Side-chain changes in a minibinder against a DUF2218 protein

The target is a DUF2218 domain-containing protein from Gammaproteobacteria.

Target sequence: MKTQTSLNTVEARRIAKRLLNHWKHKFEVSESDTEFRIMMPTATVVLTPSEQQLTARIESELEDHTRLEGVVIDHLNRMAQQEFNVTWSQV

Starting binder: SEEEEGGLSGAEAEERRRLEALYARALEDPELWAAFKRALSDPEAFRALVRRFGSYRMVAKVRDAVRALEQ

Modelled complex:
């Protein structure tokens, strides 16, 4: 199952890096020039920053990963100190 | 394709699969999710999960993953 959302922000890379640093002591993480990945049991969170958006994708083996979508947005809100209203779409 | 998983033994790979299965159940089942959340701070709730699933190590790892997701 793969779902994705995008957050409107000009601070996408800073927010993604803050979340990666928060989770790197808890999960395996990797970082490239274009994306940040957090490897959880049964799921991978992929953060892709651009100039005006931060895209979050969840790739999982779950039939319903709505819990993880909530977790990711709650954490992105904390990292950005802002409340995003988002819709997740299947990709 | 079928490839070796590096230094993982067959027993370690199976343990990881069981861990991932329990974690997936916790994410999809609200009662189990709540039980693991309670186990973050309540030792009796944690012991009940260990009795239910029969593995201290597996239950502890799922609890730790729930903590990581909650914090």
């Amino acid at each position: 199952m793969k779902t994705q959302t995008s957050l409107n922000t000009v601070e996408a890379r800073r927010i993604a890096k803050r979340l990666l640093n928060h989770w790197k002591h808890k999960f395996e993480v990797s970082e490239s020039d274009t994306e940040f990945r957090i490897m959880m049991p049964t799921a991978t969170v992929v953060l892709t920053p651009s100039e005006q958006q931060l895209t979050a994708r969840i790739e999982s083996e779950l039939e319903d990963h709505t819990r993880l979508e909530g977790v990711v947005i709650d954490h992105l809100n904390r990292m950005a100190q802002q409340e995003f209203n988002v819709t997740w779409s299947q990709v | 394709s079928e490839e070796e998983e590096g230094g993982l033994s067959g027993a370690e790979a199976e343990e990881r699969r069981r861990l991932e299965a329990l974690y997936a159940r916790a994410l999809e089942d609200p009662e189990l999710w709540a039980a693991f959340k309670r186990a973050l701070s309540d030792p009796e709730a944690f012991r009940a999960l260990v009795r239910r699933f029969g593995s201290y190590r597996m239950v502890a790892k799922v609890r730790d993953a729930v903590r990581a997701l909650e914090q």

All structures and outcomes here are computed, and none has been checked by experiment.

The way I see it, L27E with E70D is a large predicted loss for binding. Binder L27 rests against target L62 and L68, while E70 only grazes target R78. The mutant cannot be placed reliably. I suspect the charge pushed against two leucines, though the mutations come as a pair.

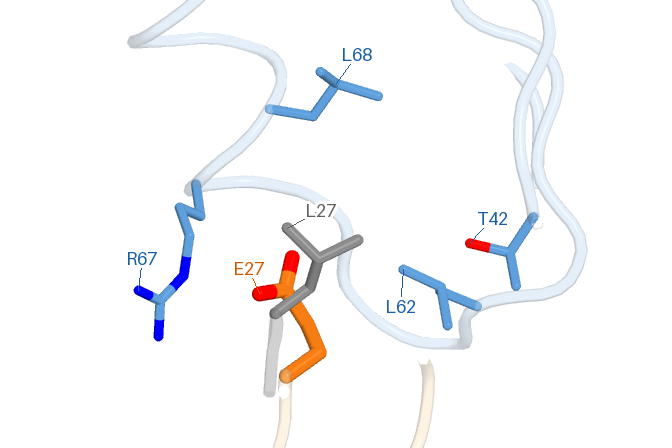
L27E beside target T42, L62, R67 and L68, with the old side chain gray, the new one orange and target residues blue. Here and below, any dashes link polar atoms that lie close in one sampled model; only those that persist from model to model count as bonds in the text.

Think of Y23R with E28Y as a major downgrade to predicted binding. Binder Y23 covers target P41 and T42, and E28 touches target L62 while hydrogen bonding to the E63 backbone. Both sets of contacts are at risk, and no trustworthy complex emerges to show which matters more.

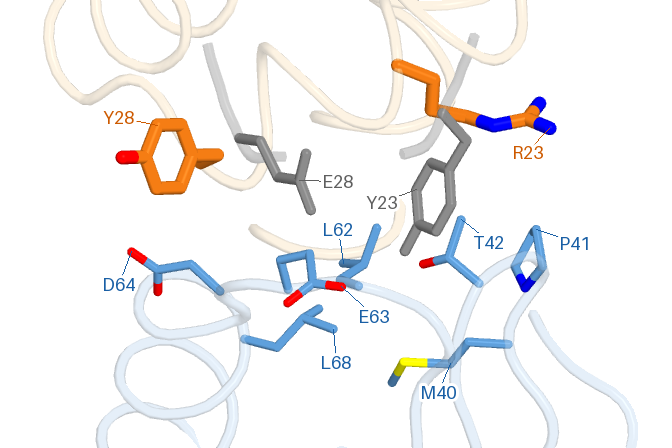
Y23R and E28Y near target P41, T42, L62 and E63.

W33S with L69Y makes modelled binding much weaker, leaving the binder's position uncertain. Serine offers little of the surface that binder W33 lays against target R67, and tyrosine may be too bulky where binder L69 nestles among target F27, M40, L68 and V71.

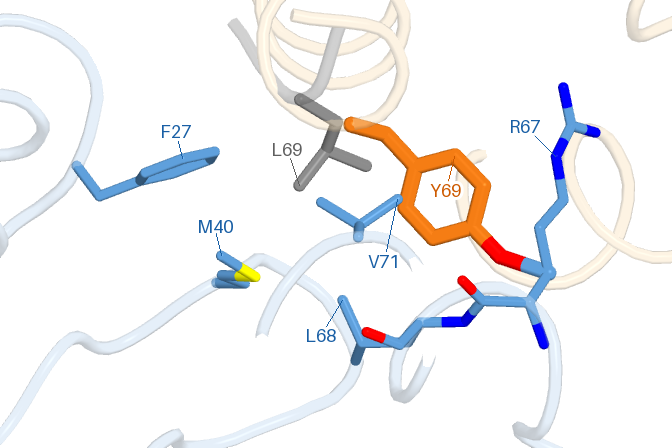
L69Y among target F27, M40, L68 and V71.

With Q71E, the binder is expected to bind more tightly. Its last residue keeps its backbone hydrogen bonds to target H22 and R78, and the new negative charge adds a salt bridge to target K26, the likely source of the gain. This mutant becomes the parent sequence, the one that further mutants are built on and compared with.

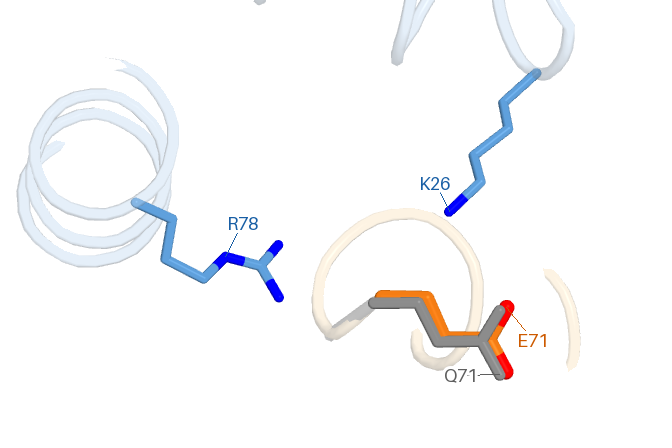
Q71E with target K26 and R78.

As I see it, Y23R with P30L is a heavy loss for predicted binding. Binder Y23 again gives up its ring beside target P41 and T42, while P30, in helix 2, only brushes target R67. Arginine at 23 is a suspect, but it never appears alone, and there is no dependable structure to inspect.

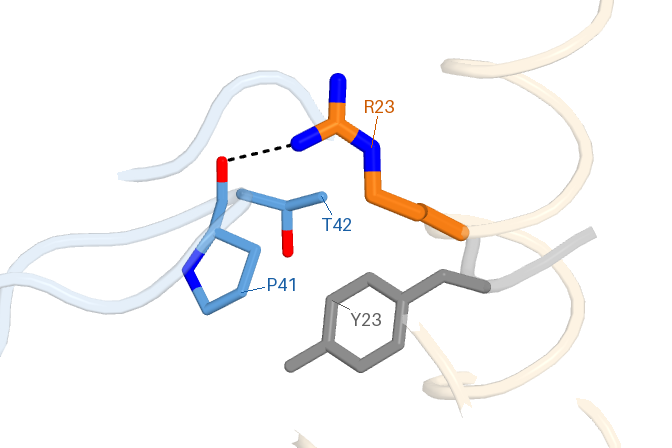
Y23R beside target P41 and T42.

Think of E20R with Y23N as a predicted upgrade to binding. In the parent sequence, E20 on helix 1 has no consistent partner, whereas arginine forms a salt bridge with target E61. Asparagine at 23 keeps target P41 but loses T42, so the charge pair plausibly outweighs some lost packing. Both mutations join Q71E in the parent sequence.

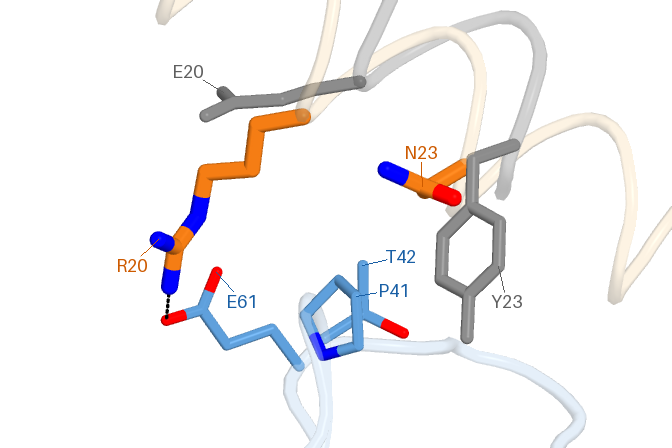
E20R and Y23N with target P41, T42 and E61.

E71H makes computed binding little different, and E71 stays. The binder's backbone bond to target R78 survives, while the one to H22 goes. The bridge to target K26 is not seen in this parent sequence, which may be why its acid is dispensable here.

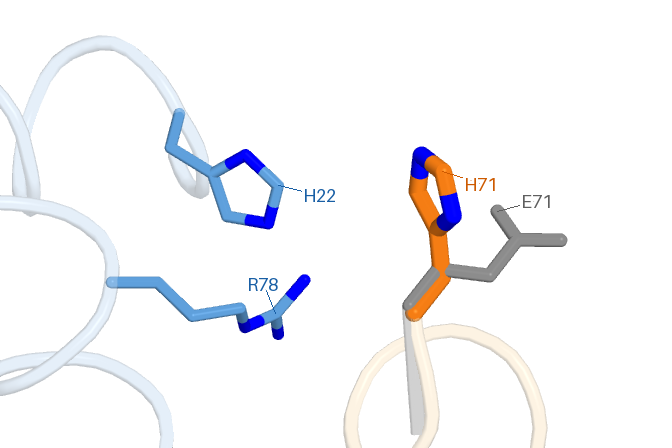
E71H near target H22 and R78.

With L69Q, the binder is expected to bind far less tightly. This single mutation isolates the helix 4 leucine that meets target F27, M40, L68 and V71. Glutamine is similar in size but polar, and the mutant finds no convincing fit, suggesting that this patch needs a hydrophobic partner.

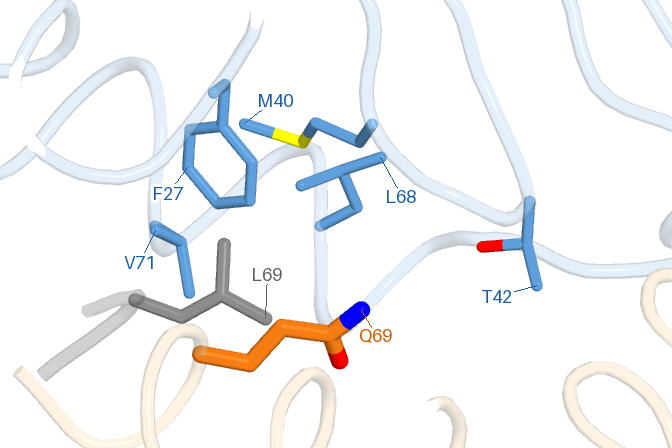
L69Q with target F27, M40, L68 and V71.

The way I see it, W33Y with L69F is a large loss for modelled binding. Binder Y33 still leans on target R67, and F69 meets the same four residues as leucine, so the contacts do not explain it. A rigid ring may fit poorly at 69, or the smaller ring at 33 may share the blame.

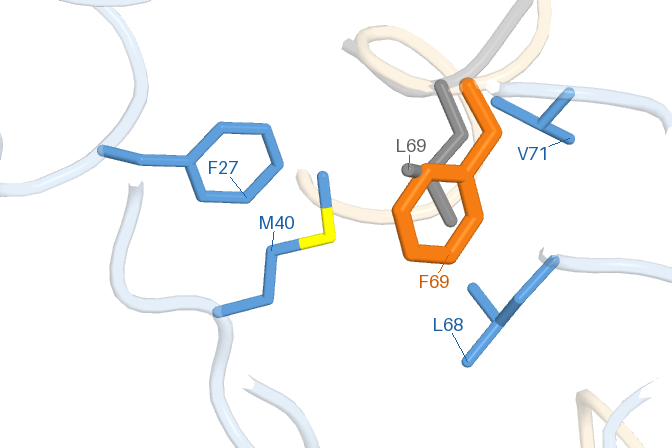
L69F amid target F27, M40, L68 and V71.

Think of A24H with L27D as a severe predicted downgrade. Binder L27 packs against target L62, R67 and L68, and A24 just reaches target T42 and L62. With no reliable placement for the mutant, I can only infer that a short acid suits the leucines badly and histidine may crowd its neighbors.

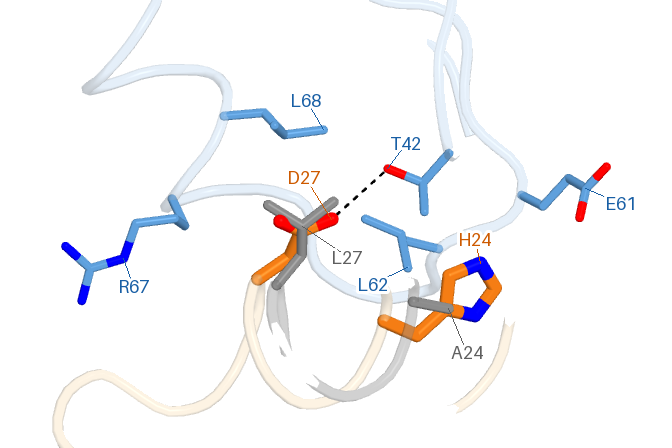
A24H and L27D near target T42, L62, R67 and L68.

W33P makes predicted binding much weaker, with no credible bound arrangement. Proline removes the broad ring lying against target R67 and cannot donate a backbone hydrogen bond, so it may also distort binder helix 2.

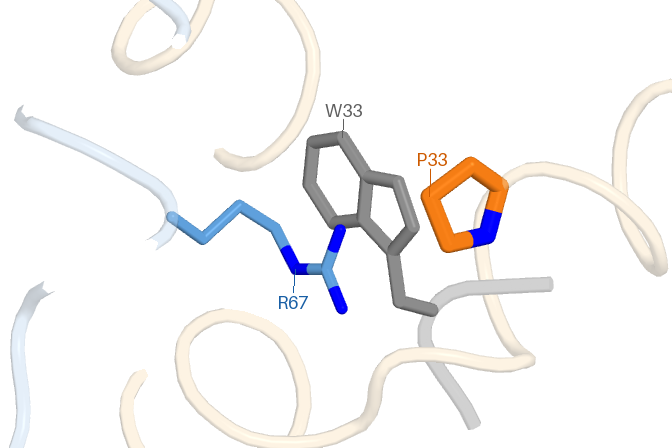
W33P laid onto the parent sequence's pose, beside target R67.

With A24L, the binder is expected to bind less tightly. Leucine does pack against target T42 and L62, and binder E70 gains a backbone bond to target R78. However, binder N23 leaves target P41, and binder E28 and A68 lose their hydrogen bonds to target E63 and W23, respectively. The extra bulk seems to shift the whole interface.

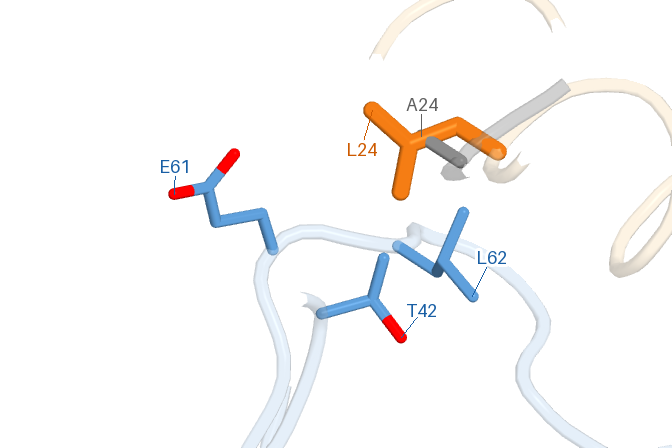
A24L with target T42, E61 and L62.

To my eye, L27M with E28Y is a big predicted loss for binding. Methionine preserves the leucine's contacts, but tyrosine trades target L62 and the hydrogen bond to the E63 backbone for contact with target D64. That points toward binder position 28, without clearing the more flexible methionine.

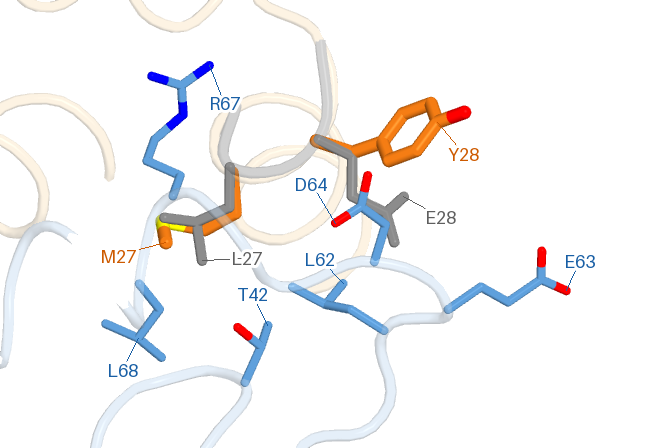
L27M and E28Y near target L62, E63, D64 and L68.

Think of R20L with W33Y as a downgrade to computed binding. Leucine reaches target P41 but cannot keep the salt bridge to E61. Tyrosine stays on target R67, while binder A68 loses its backbone bond to target W23. The missing charge pair is a reasonable explanation, though either mutation could contribute.

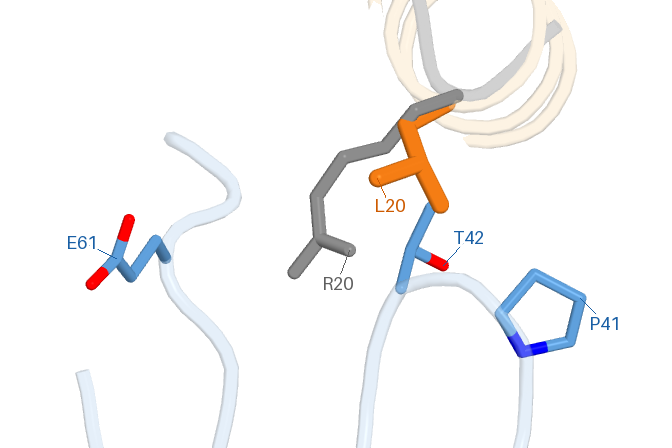
R20L beside target P41, T42 and E61.

L27W with E71D makes modelled binding weaker. Tryptophan keeps target L62 and the backbone bond to R67, but its packing moves from target R67 and L68 to M40 and P41. Aspartate retains the binder's terminal backbone bonds and adds one to target H75. My guess is that the large ring cannot sit where leucine does.

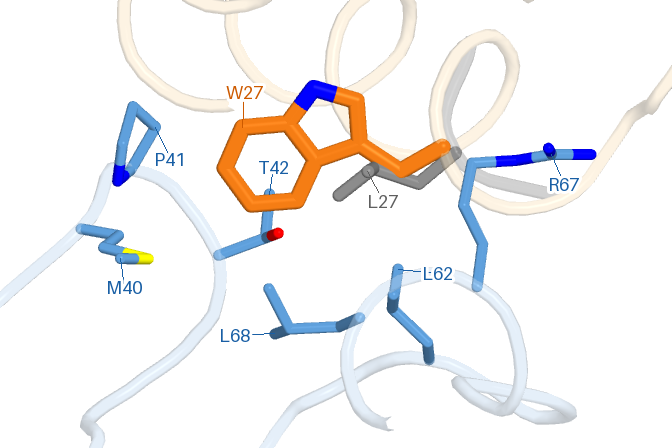
L27W among target M40, P41, L62, R67 and L68.

With R20K and W33D, the binder is expected to bind much less tightly. Lysine keeps the bridge to target E61, and binder D33 and E70 both gain bridges to target R67. Against that, binder K37 brings a like charge close to that arginine, and A68 loses its bond to target W23. Extra salt bridges apparently cannot make up for these changes and the missing tryptophan ring.

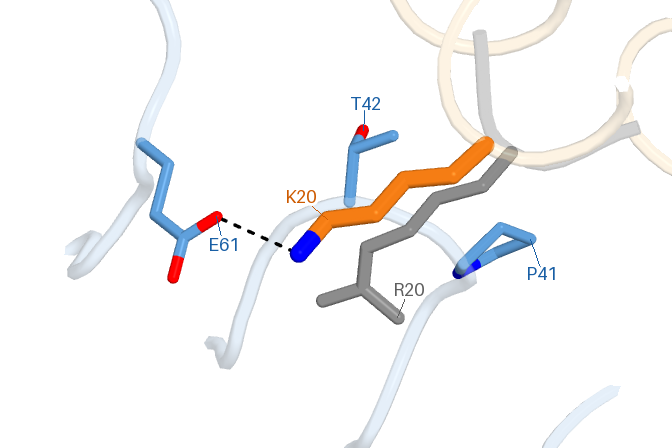
R20K with target P41, T42 and E61.

The way I see it, N23I with L69T is a steep loss for predicted binding. Isoleucine covers target P41 and T42, and binder R20 gains a hydrogen bond to that proline's backbone. But the short, polar threonine reaches only target V71, abandoning F27, M40 and L68, which probably outweighs those additions.

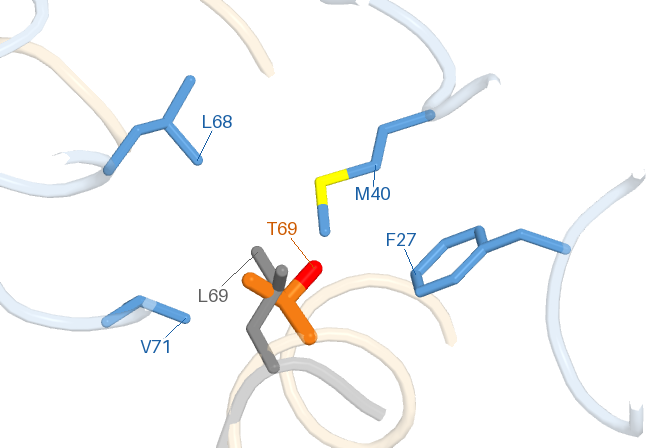
L69T near target F27, M40, L68 and V71.

Think of E70L as a roughly neutral mutation for predicted binding. Either side chain only skims target H75 and R78, which likely explains why swapping charge for a greasy surface matters so little. The parent sequence keeps E70.

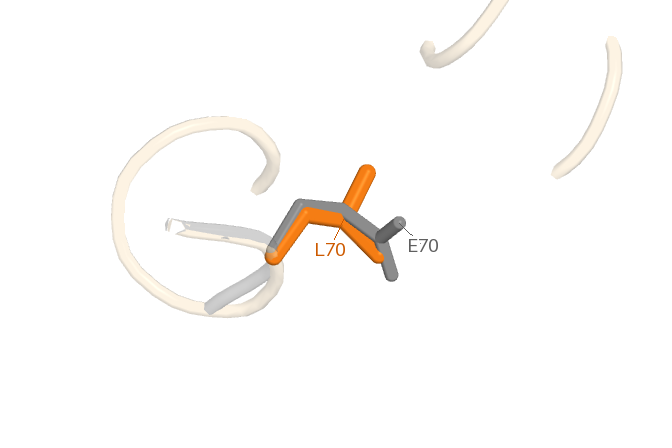
E70L, with no target residue close enough to draw.

N23Y with A65F makes predicted binding stronger, and both mutations are kept. On binder helix 4, alanine hardly reaches target F27 and P41, whereas phenylalanine packs against both. Tyrosine, back at 23, holds target P41. Binder R20 also picks up target T42, although binder L69 lets go of target L68. Fuller coverage of this nonpolar surface is a plausible reason, but neither ring can take the credit alone.

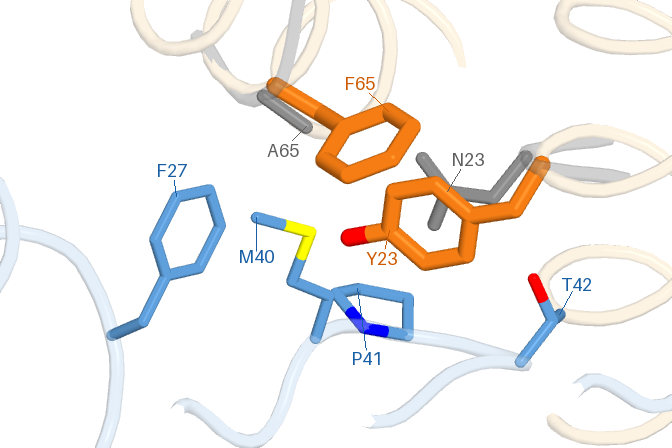
N23Y and A65F with target F27, M40, P41 and T42.

That last mutant is the best of the series and is predicted to bind far better than the start, with a confidently modelled interface. Its net mutations are E20R, A65F and Q71E.

Final binder: SEEEEGGLSGAEAEERRRLRALYARALEDPELWAAFKRALSDPEAFRALVRRFGSYRMVAKVRDFVRALEE

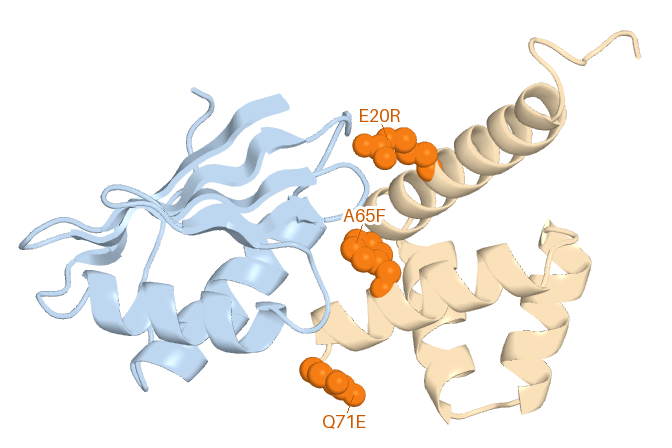
The final complex, with the target pale blue, the binder pale orange and the E20R, A65F and Q71E side chains as orange spheres.

For this target, the predictions favor a closely fitted hydrophobic center. That means leucine at binder 69 against target F27, M40 and V71, leucine at 27 against target L62 and L68, and tryptophan at 33 along target R67. They also favor the pair of aromatic rings at binder 23 and 65 around target P41, with the latter reaching target F27.

Around that center, the preferred polar residues are arginine at binder 20 for target E61, glutamate at 28 for the target E63 backbone, and glutamate at 71 near target K26, although histidine does about as well there in the one comparison made. The backbone at binder 68 and 71 ties the C-terminal end to target W23, H22 and R78, while position 70 tolerates leucine.

The things to avoid are a polar side chain at binder 69, proline at 33 and extra bulk at 24. On the weaker evidence of paired mutations, I would also steer clear of rings at 69, acids or tryptophan at 27, tyrosine at 28, arginine at 23 and smaller replacements for the tryptophan at 33.